# Designing a minibinder for a PH domain-containing protein

The target is a PH domain-containing protein from Paracoccaceae, and the sequence shown may be one domain of it.

Target sequence: MAMTTFTPDRRAYIRSHAWMAALAMAAGMAILWAMGNPHVWTGAIGGLAAIILRGWYLMSEDLAVTWTLSDTGLTGPAERNIPLTQIKRVRTMGSYVQVVTKSGDKHLIKYQAEPAATSRIIESARR

Starting binder sequence: EELIDIIIKSQLYTFEDNLVELMFGDDDDDDDDEERLEKVYKFITSLINQYKVFFYILFKFFNQ

Predicted starting complex, target first:
């Protein structure tokens, strides 16, 4: 039985959190600026710190999450099992690979070093 | 204590989920302006919650 396991990549984890930090920094500054706060720059510091702390807080859990592709389906955390016949579409953006089912459920394989490669492997297993 | 940890992680993951929903959009569905505006609103709300979680975790560290 051939099985392929998709594990999160540390560099991709850091890269994704850098993106989240940029968004949080921009949003924090925009909110403070809209409120008329003269210390707009503190929003950027707060946003960066919040995302760094988030990254630290979740790191051991997120980096331990794995997805396994078998001949019958894609198995993930929390006992999620997606039959290959139920996969409607596989999409990628950033370090994320989104698996959309025919029922409309969306499953996210996070922090992939090569999301396109992960997507191709899943697509080829579908036929 | 463990309930609080679960709540914190839930809030942190909600931010990521809303970001992803905004980035990917609805697959095979029509994109309309009202749905996209709702996704933006949910994203902004969850982003604000990230600041709240940050301050809570920081407060917890200093009150150990």
């Amino acid at each position: 039985m051939a099985m392929t396991t998709f594990t999160p990549d540390r560099r991709a984890y850091i890269r994704s959190h850098a993106w989240m930090a940029a968004l949080a920094m921009a949003a924090g500054m925009a909110i403070l600026w809209a409120m008329g706060n003269p210390h707009v720059w503190t929003g950027a510091i707060g946003g960066l710190a919040a995302i760094i702390l988030r990254g630290w807080y979740l790191m051991s859990e997120d980096l331990a999450v794995t997805w396994t592709l078998s001949d019958t389906g894609l198995t993930g955390p929390a006992e999620r099992n997606i039959p290959l016949t139920q996969i409607k579409r596989v999409r990628t953006m950033g370090s994320y690979v989104q698996v959309v089912t025919k029922s409309g459920d969306k499953h996210l394989i996070k922090y992939q070093a090569e999301p396109a490669a992960t997507s191709r492997i899943i697509e080829s297993a579908r036929r | 204590e463990e309930l609080i940890d679960i709540i914190i992680k839930s809030q942190l993951y909600t931010f990521e989920d809303n970001l992803v929903e905004l980035m990917f959009g609805d697959d095979d569905d029509d994109d309309d302006d009202e749905e996209r505006l709702e996704k933006v609103y949910k994203f902004i709300t969850s982003l604000i919650n990230q600041y709240k979680v940050f301050f809570y975790i920081l407060f917890k560290f200093f009150n150990q």

Every structure and effect described here comes from computational prediction rather than measurement.

## The first helix and its neighbours

Round 1 introduces Y13A, E16D, D28P and I57K into the binder, and the variant underperforms the starting design in silico. It cannot be placed reliably on the target, so only the old contacts can guide us. In the binder's first helix, Tyr13 hydrogen-bonds to target Glu61 and Asp62, while Glu16 forms salt bridges with target Arg54 and Lys110. Binder Asp28, in the loop, only grazes target Lys88, and binder Ile57, in the second helix, rests against target Leu53 and Tyr57. Removing a ring, shortening an acid, stiffening the loop or charging a hydrophobic contact could each be costly. The starting design remains the incumbent, meaning the best design so far.

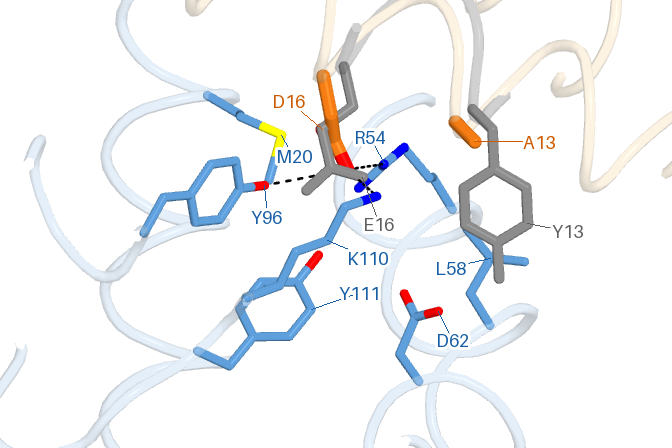
Binder mutations E16D and Y13A are shown near target Arg54, Leu58, Asp62 and Lys110, with old side chains in gray, new ones in orange and target residues in blue. Only one of the repeated predictions is pictured each time, with dashes for its possible hydrogen bonds; the text follows the consensus of the predictions, so the two can differ.

Round 2 combines L12F and D30E, and predicted affinity is higher. Like the leucine before it, binder Phe12 lies against target Arg54, Tyr57 and Leu58 and makes a backbone hydrogen bond to that arginine. Loop position 30 has no lasting target contact with either acid, and binder Phe43 loses touch with target Leu23. A broader, aromatic side chain plausibly covers the same patch more fully, although the mutations are not tested separately. Both are carried forward.

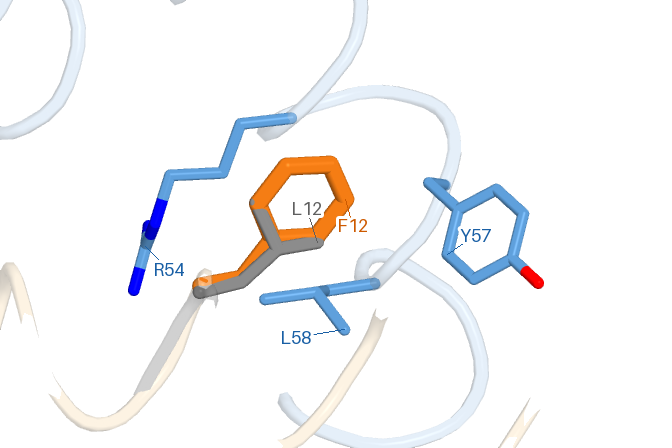
Binder mutation L12F is shown with target Arg54, Tyr57 and Leu58.

## Aromatic side chains against the target's helices

Round 3 makes the single mutation Y51F, which is expected to enhance affinity. Tyr51, in the binder's second helix, hydrogen-bonds to the backbone of target Ala24, Gly43 and Gly47 and lies over target Gly46 and Gly47. Phenylalanine gives up the hydrogen bonds and settles against target Ala24, Gly28 and Gly47. Such small residues leave room for a flat ring. A buried hydroxyl must shed its water, and here its hydrogen bonds may not repay that cost. Phe51 joins the incumbent.

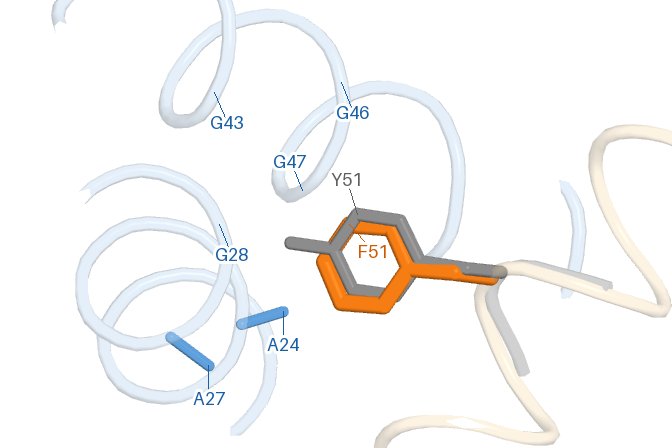
Binder mutation Y51F is shown among target Ala24, Ala27, Gly28, Gly43, Gly46 and Gly47.

Round 4 tests Y13E, and predicted binding is weaker. Binder Tyr13 leans on target Leu58 and hydrogen-bonds to target Glu61 and Asp62. Glutamate keeps the leucine contact and gains a salt bridge to target Lys110, but it loses the hydrogen bonds and brings a negative charge close to target Asp62. Binder Glu16 now sits near that aspartate too. The likely lesson is that a new salt bridge need not compensate for crowding acids together. The incumbent keeps Tyr13.

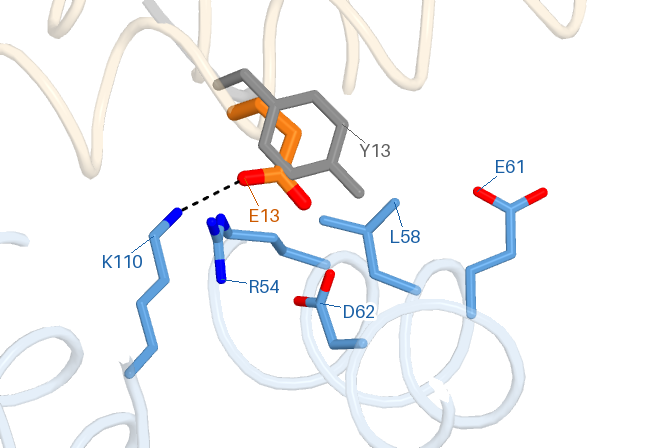
Binder mutation Y13E is shown with target Arg54, Leu58, Glu61, Asp62 and Lys110.

Round 5 tries F12I, and the variant scores far below the incumbent. Binder Phe12 covers target Arg54, Tyr57 and Leu58, whereas the isoleucine variant has no dependable bound arrangement. Since leucine is tolerated here, neither hydrophobicity nor size alone explains the result. Isoleucine branches right beside the backbone, which may suit the helix less well or keep it from reaching the patch. Phe12 stays in the binder.

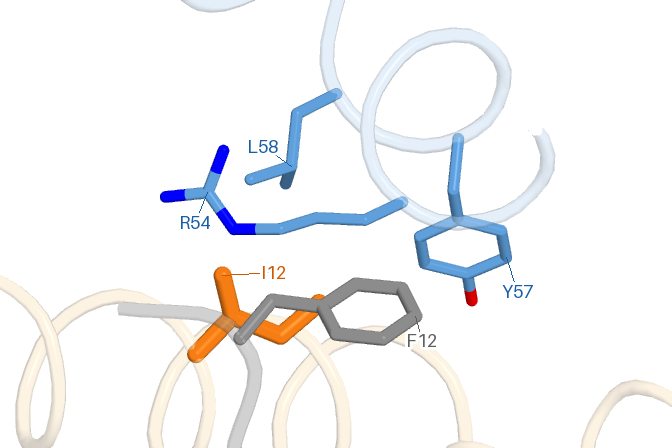
Binder mutation F12I is shown beside target Arg54, Tyr57 and Leu58.

Round 6 brings together I4E, Q11A and Q50F, and this design outperforms the incumbent in silico. Binder positions 4 and 11 make no persistent target contact before or after. Binder Gln50 only brushes target Ala50 and Arg54, while its replacement, Phe50, presses against both and against target Ile51. Elsewhere, binder Tyr13 and Glu16 gain packing contacts, and binder Leu47 and Ile57 lose some. Filling an underused, largely nonpolar patch is the most direct explanation, though Q50F is not isolated. All three mutations are kept.

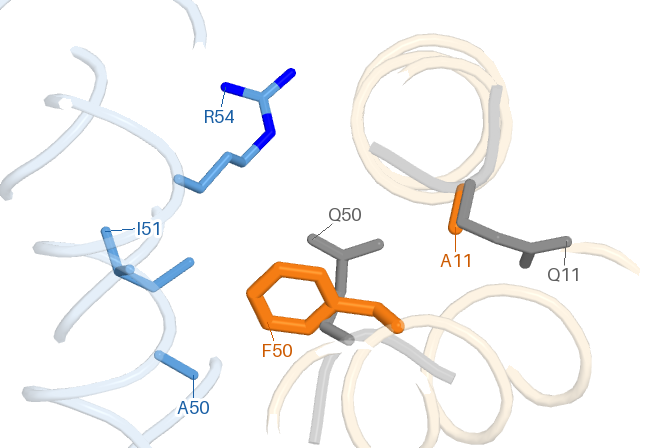
Binder mutations Q50F and Q11A are shown with target Ala50, Ile51 and Arg54.

Round 7 pairs F12I with L19I, and predicted affinity is much lower. In the incumbent, Phe12 still occupies its patch around target Tyr57, and Leu19 touches target Leu23. The variant yields no trustworthy complex to compare. F12I alone is enough for a large loss in round 5, so we learn little about L19I. Neither is retained.

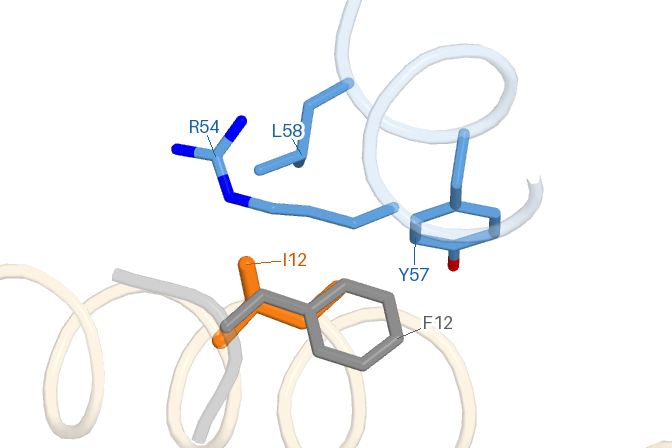
Target Arg54, Tyr57 and Leu58 are drawn around binder mutation F12I.

## Where the target's helices meet its strands

Round 8 applies Y13E, E16R and D27E, a set expected to reduce affinity sharply. The new contacts are uncertain, but the old ones are informative. Binder Glu16 bridges target Arg54 and Lys110 and hydrogen-bonds to target Tyr96 and Tyr111, so arginine would put a positive charge between positive partners. Y13E is already unfavorable alone, while D27E lengthens a binder acid that pairs with target Lys88. Charge reversal probably adds to the damage, and the incumbent stands.

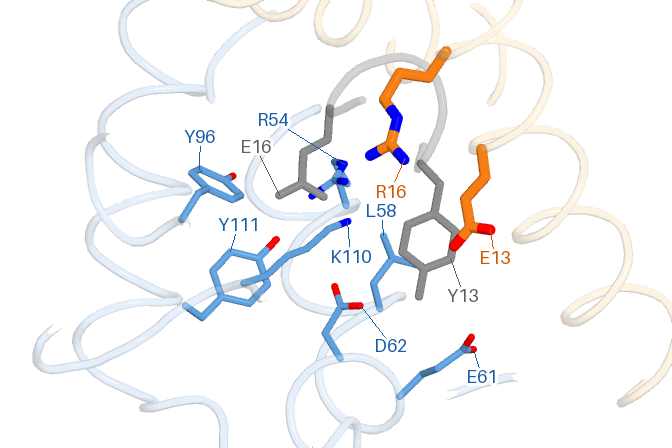
Binder mutations E16R and Y13E, with the variant laid onto the earlier design's pose, are shown near target Arg54, Glu61, Asp62 and Lys110.

Round 9 introduces E16F, V20E and F51W, and predicted binding is far weaker. No convincing docked structure emerges. Phenylalanine cannot reproduce the polar network of binder Glu16. V20E puts a charge where the binder's valine nestles against target Tyr96 and Leu108. Tryptophan may be too bulky for the space that binder Phe51 now fills by target Ala24, Gly47 and Ala50. Any of these could contribute, and all are discarded.

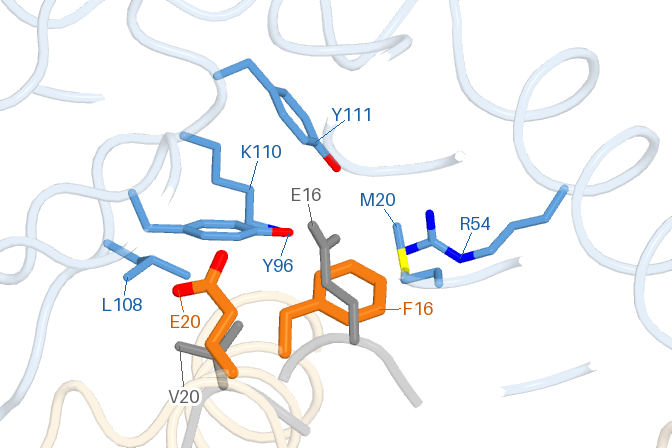
Binder mutations E16F and V20E, overlaid on the earlier design's pose, are shown near target Arg54, Tyr96, Leu108 and Lys110.

## The strand surface and the interface margins

Round 10 tests L37K and V53T, and the variant scores about level with the incumbent. Both positions lie in the binder's second helix, and neither engages the target consistently in either form. Binder Phe15 loses contact with target Met20, and binder Asp26 loses its salt bridge to target Lys106, at no evident net cost. The mutations are not adopted.

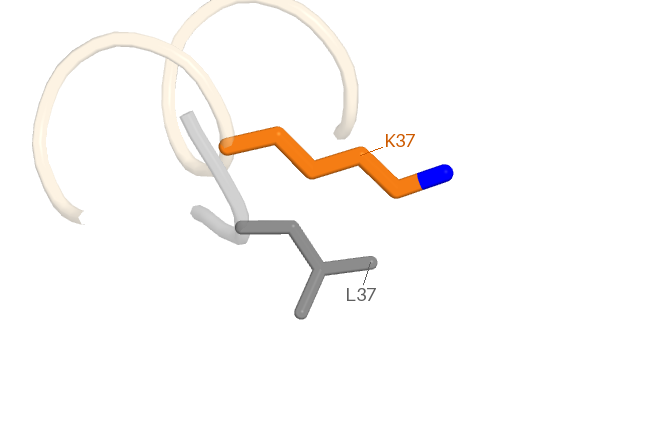
Binder mutation L37K is shown with no target residue close enough to draw.

Round 11 combines E16D and F24R, and the result greatly underperforms the incumbent in silico. Binder Phe24 spreads across target Arg91, Thr92, Met93, Tyr96 and Gln98 on the strands, with a backbone hydrogen bond to that arginine. The variant's placement is unresolved, but F24R would remove the ring and set a positive charge beside target Arg91. Aspartate at binder position 16 preserves the charge yet may fall short of glutamate's partners. The effects cannot be separated, and both mutations are dropped.

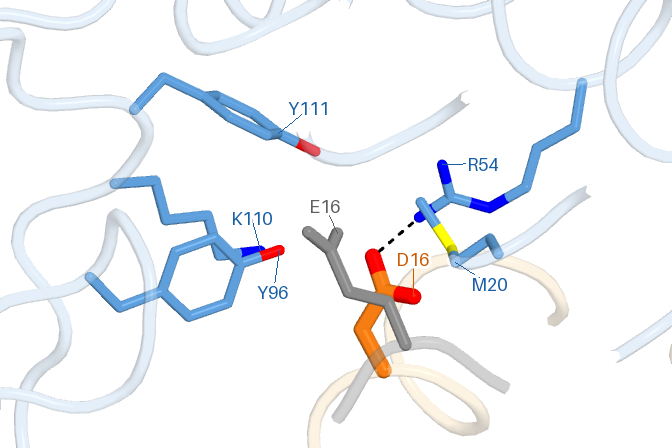
Binder mutation E16D is shown with target Met20, Arg54, Tyr96, Lys110 and Tyr111.

Round 12 makes L3Y, D26A and D33E, and predicted binding is stronger. Binder Asp26 has a salt bridge to target Lys106 and a backbone hydrogen bond to target Arg91, and alanine keeps neither. Binder positions 3 and 33 have no stable target partners before or after. The contacts do not explain this gain. Alanine's preference for helices might help the end of the first helix, but that is conjecture. All three mutations enter the incumbent.

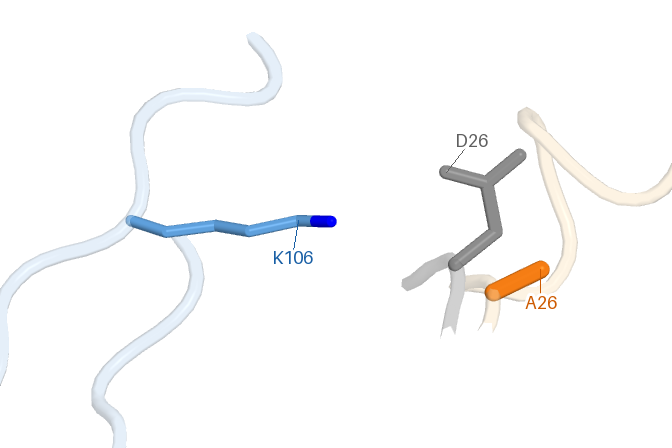
Binder mutation D26A is shown with target Lys106.

## The second helix and the connecting loop

Round 13 tries F59Y, and predicted affinity is essentially unchanged. Neither ring at this position in the binder's second helix makes sustained contact with the target, so the added hydroxyl has no apparent partner there. The incumbent is unaltered.

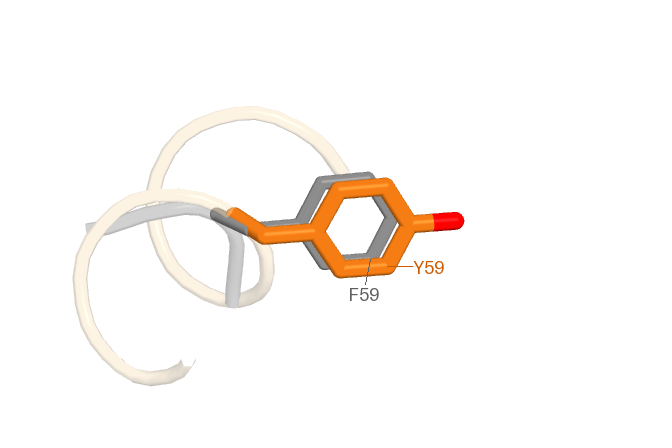
Binder mutation F59Y is shown with no target residue within drawing range.

Round 14 groups D31V, R36F, I57V and F59Y, and the variant scores above the incumbent. Only binder position 57 touches the target steadily, and valine preserves isoleucine's contact with target Leu53. Elsewhere, binder Phe15 gains contact with target Ile51, and binder Glu30 forms a salt bridge with target Lys88. A small adjustment of the loop or helices could be responsible. F59Y is neutral alone, and no single mutation can be credited. All four are carried forward.

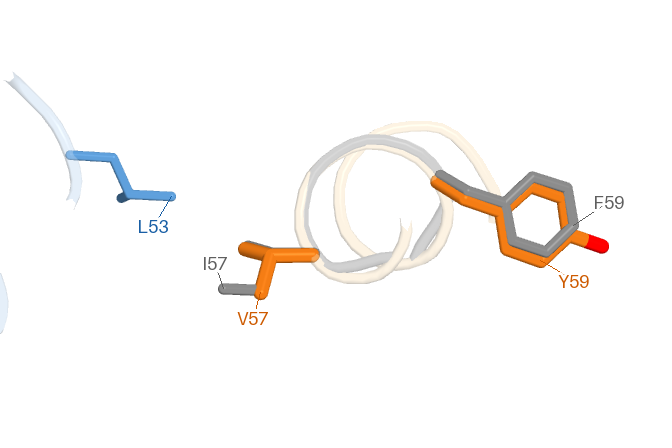
Binder mutations I57V and F59Y are shown with target Leu53.

Round 15 introduces D32S and V53T, which are expected to leave affinity about the same. These binder positions, in the loop and second helix respectively, lack regular target contacts before and after. Binder Phe15 loses its contact with target Ile51, suggesting that this contact alone does not account for the previous gain. Neither mutation is kept.

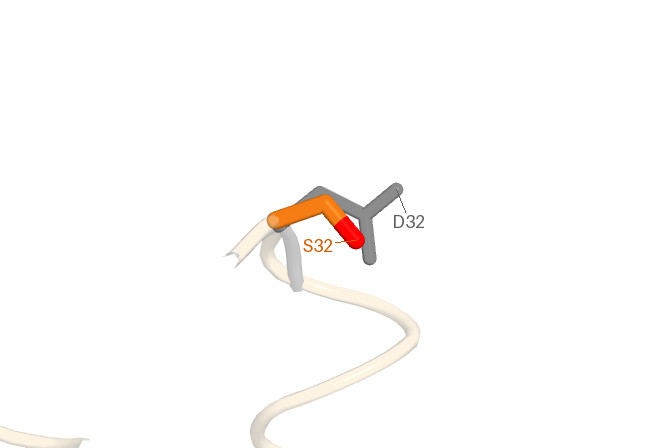
Binder mutation D32S is shown without target residues, as none lies close enough.

## Across the binding face

Round 16 combines K9L, F12Q, F24D and L47N, and predicted affinity is far lower. The variant cannot be positioned on the target with any certainty. K9L removes the binder charge that pairs with target Glu61. The others put polar groups where the binder has hydrophobic contacts: Phe12 by target Tyr57 and Leu58, Phe24 on the target's strands, and Leu47 against target Ala27. Several losses probably accumulate, and the incumbent is retained.

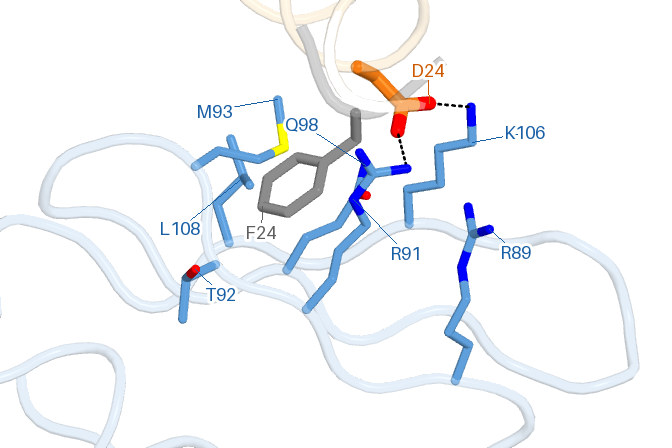
Binder mutation F24D is shown near target Arg91, Thr92, Met93 and Gln98.

## The whole interface

The best design overall comes from round 14, and its predicted binding is far stronger than that of the start, with a confidently modelled interface. It carries L3Y, I4E, Q11A, L12F, D26A, D30E, D31V, D33E, R36F, Q50F, Y51F, I57V and F59Y.

Final binder sequence: EEYEDIIIKSAFYTFEDNLVELMFGADDDEVDEEEFLEKVYKFITSLINFFKVFFYVLYKFFNQ

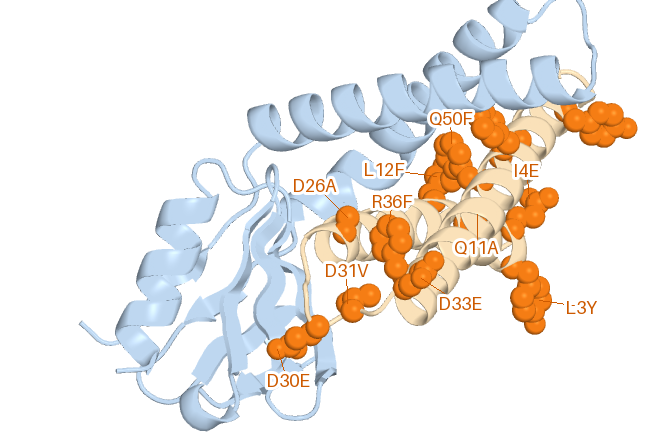
The final complex is shown with the target in pale blue, the binder in pale orange and side chains that differ from the start as orange spheres.

The predictions favor a binder that lays aromatic rings against the target's helices. Phenylalanine is preferred to tyrosine at binder position 51, over the target's alanine- and glycine-rich surface, and tyrosine is preferred to glutamate at binder position 13, beside target Glu61 and Asp62. Phenylalanine also appears to suit binder positions 12 and 50, around target Arg54, although each arrives with other mutations.

With less certainty, because they change only in combinations, the predictions favor keeping binder Glu16 between target Arg54 and Lys110, and nonpolar binder Val20 and Phe24 on the strands. Acids at binder positions 27, 28 and 30 complement target Lys88, Arg89 and Arg91 in the model, though the salt bridge from binder Asp26 is dispensable. The clearest things to avoid are isoleucine at binder position 12 and glutamate at 13. Shortening or reversing the binder's acid at 16, and putting polar groups into its hydrophobic contacts, also look unfavorable.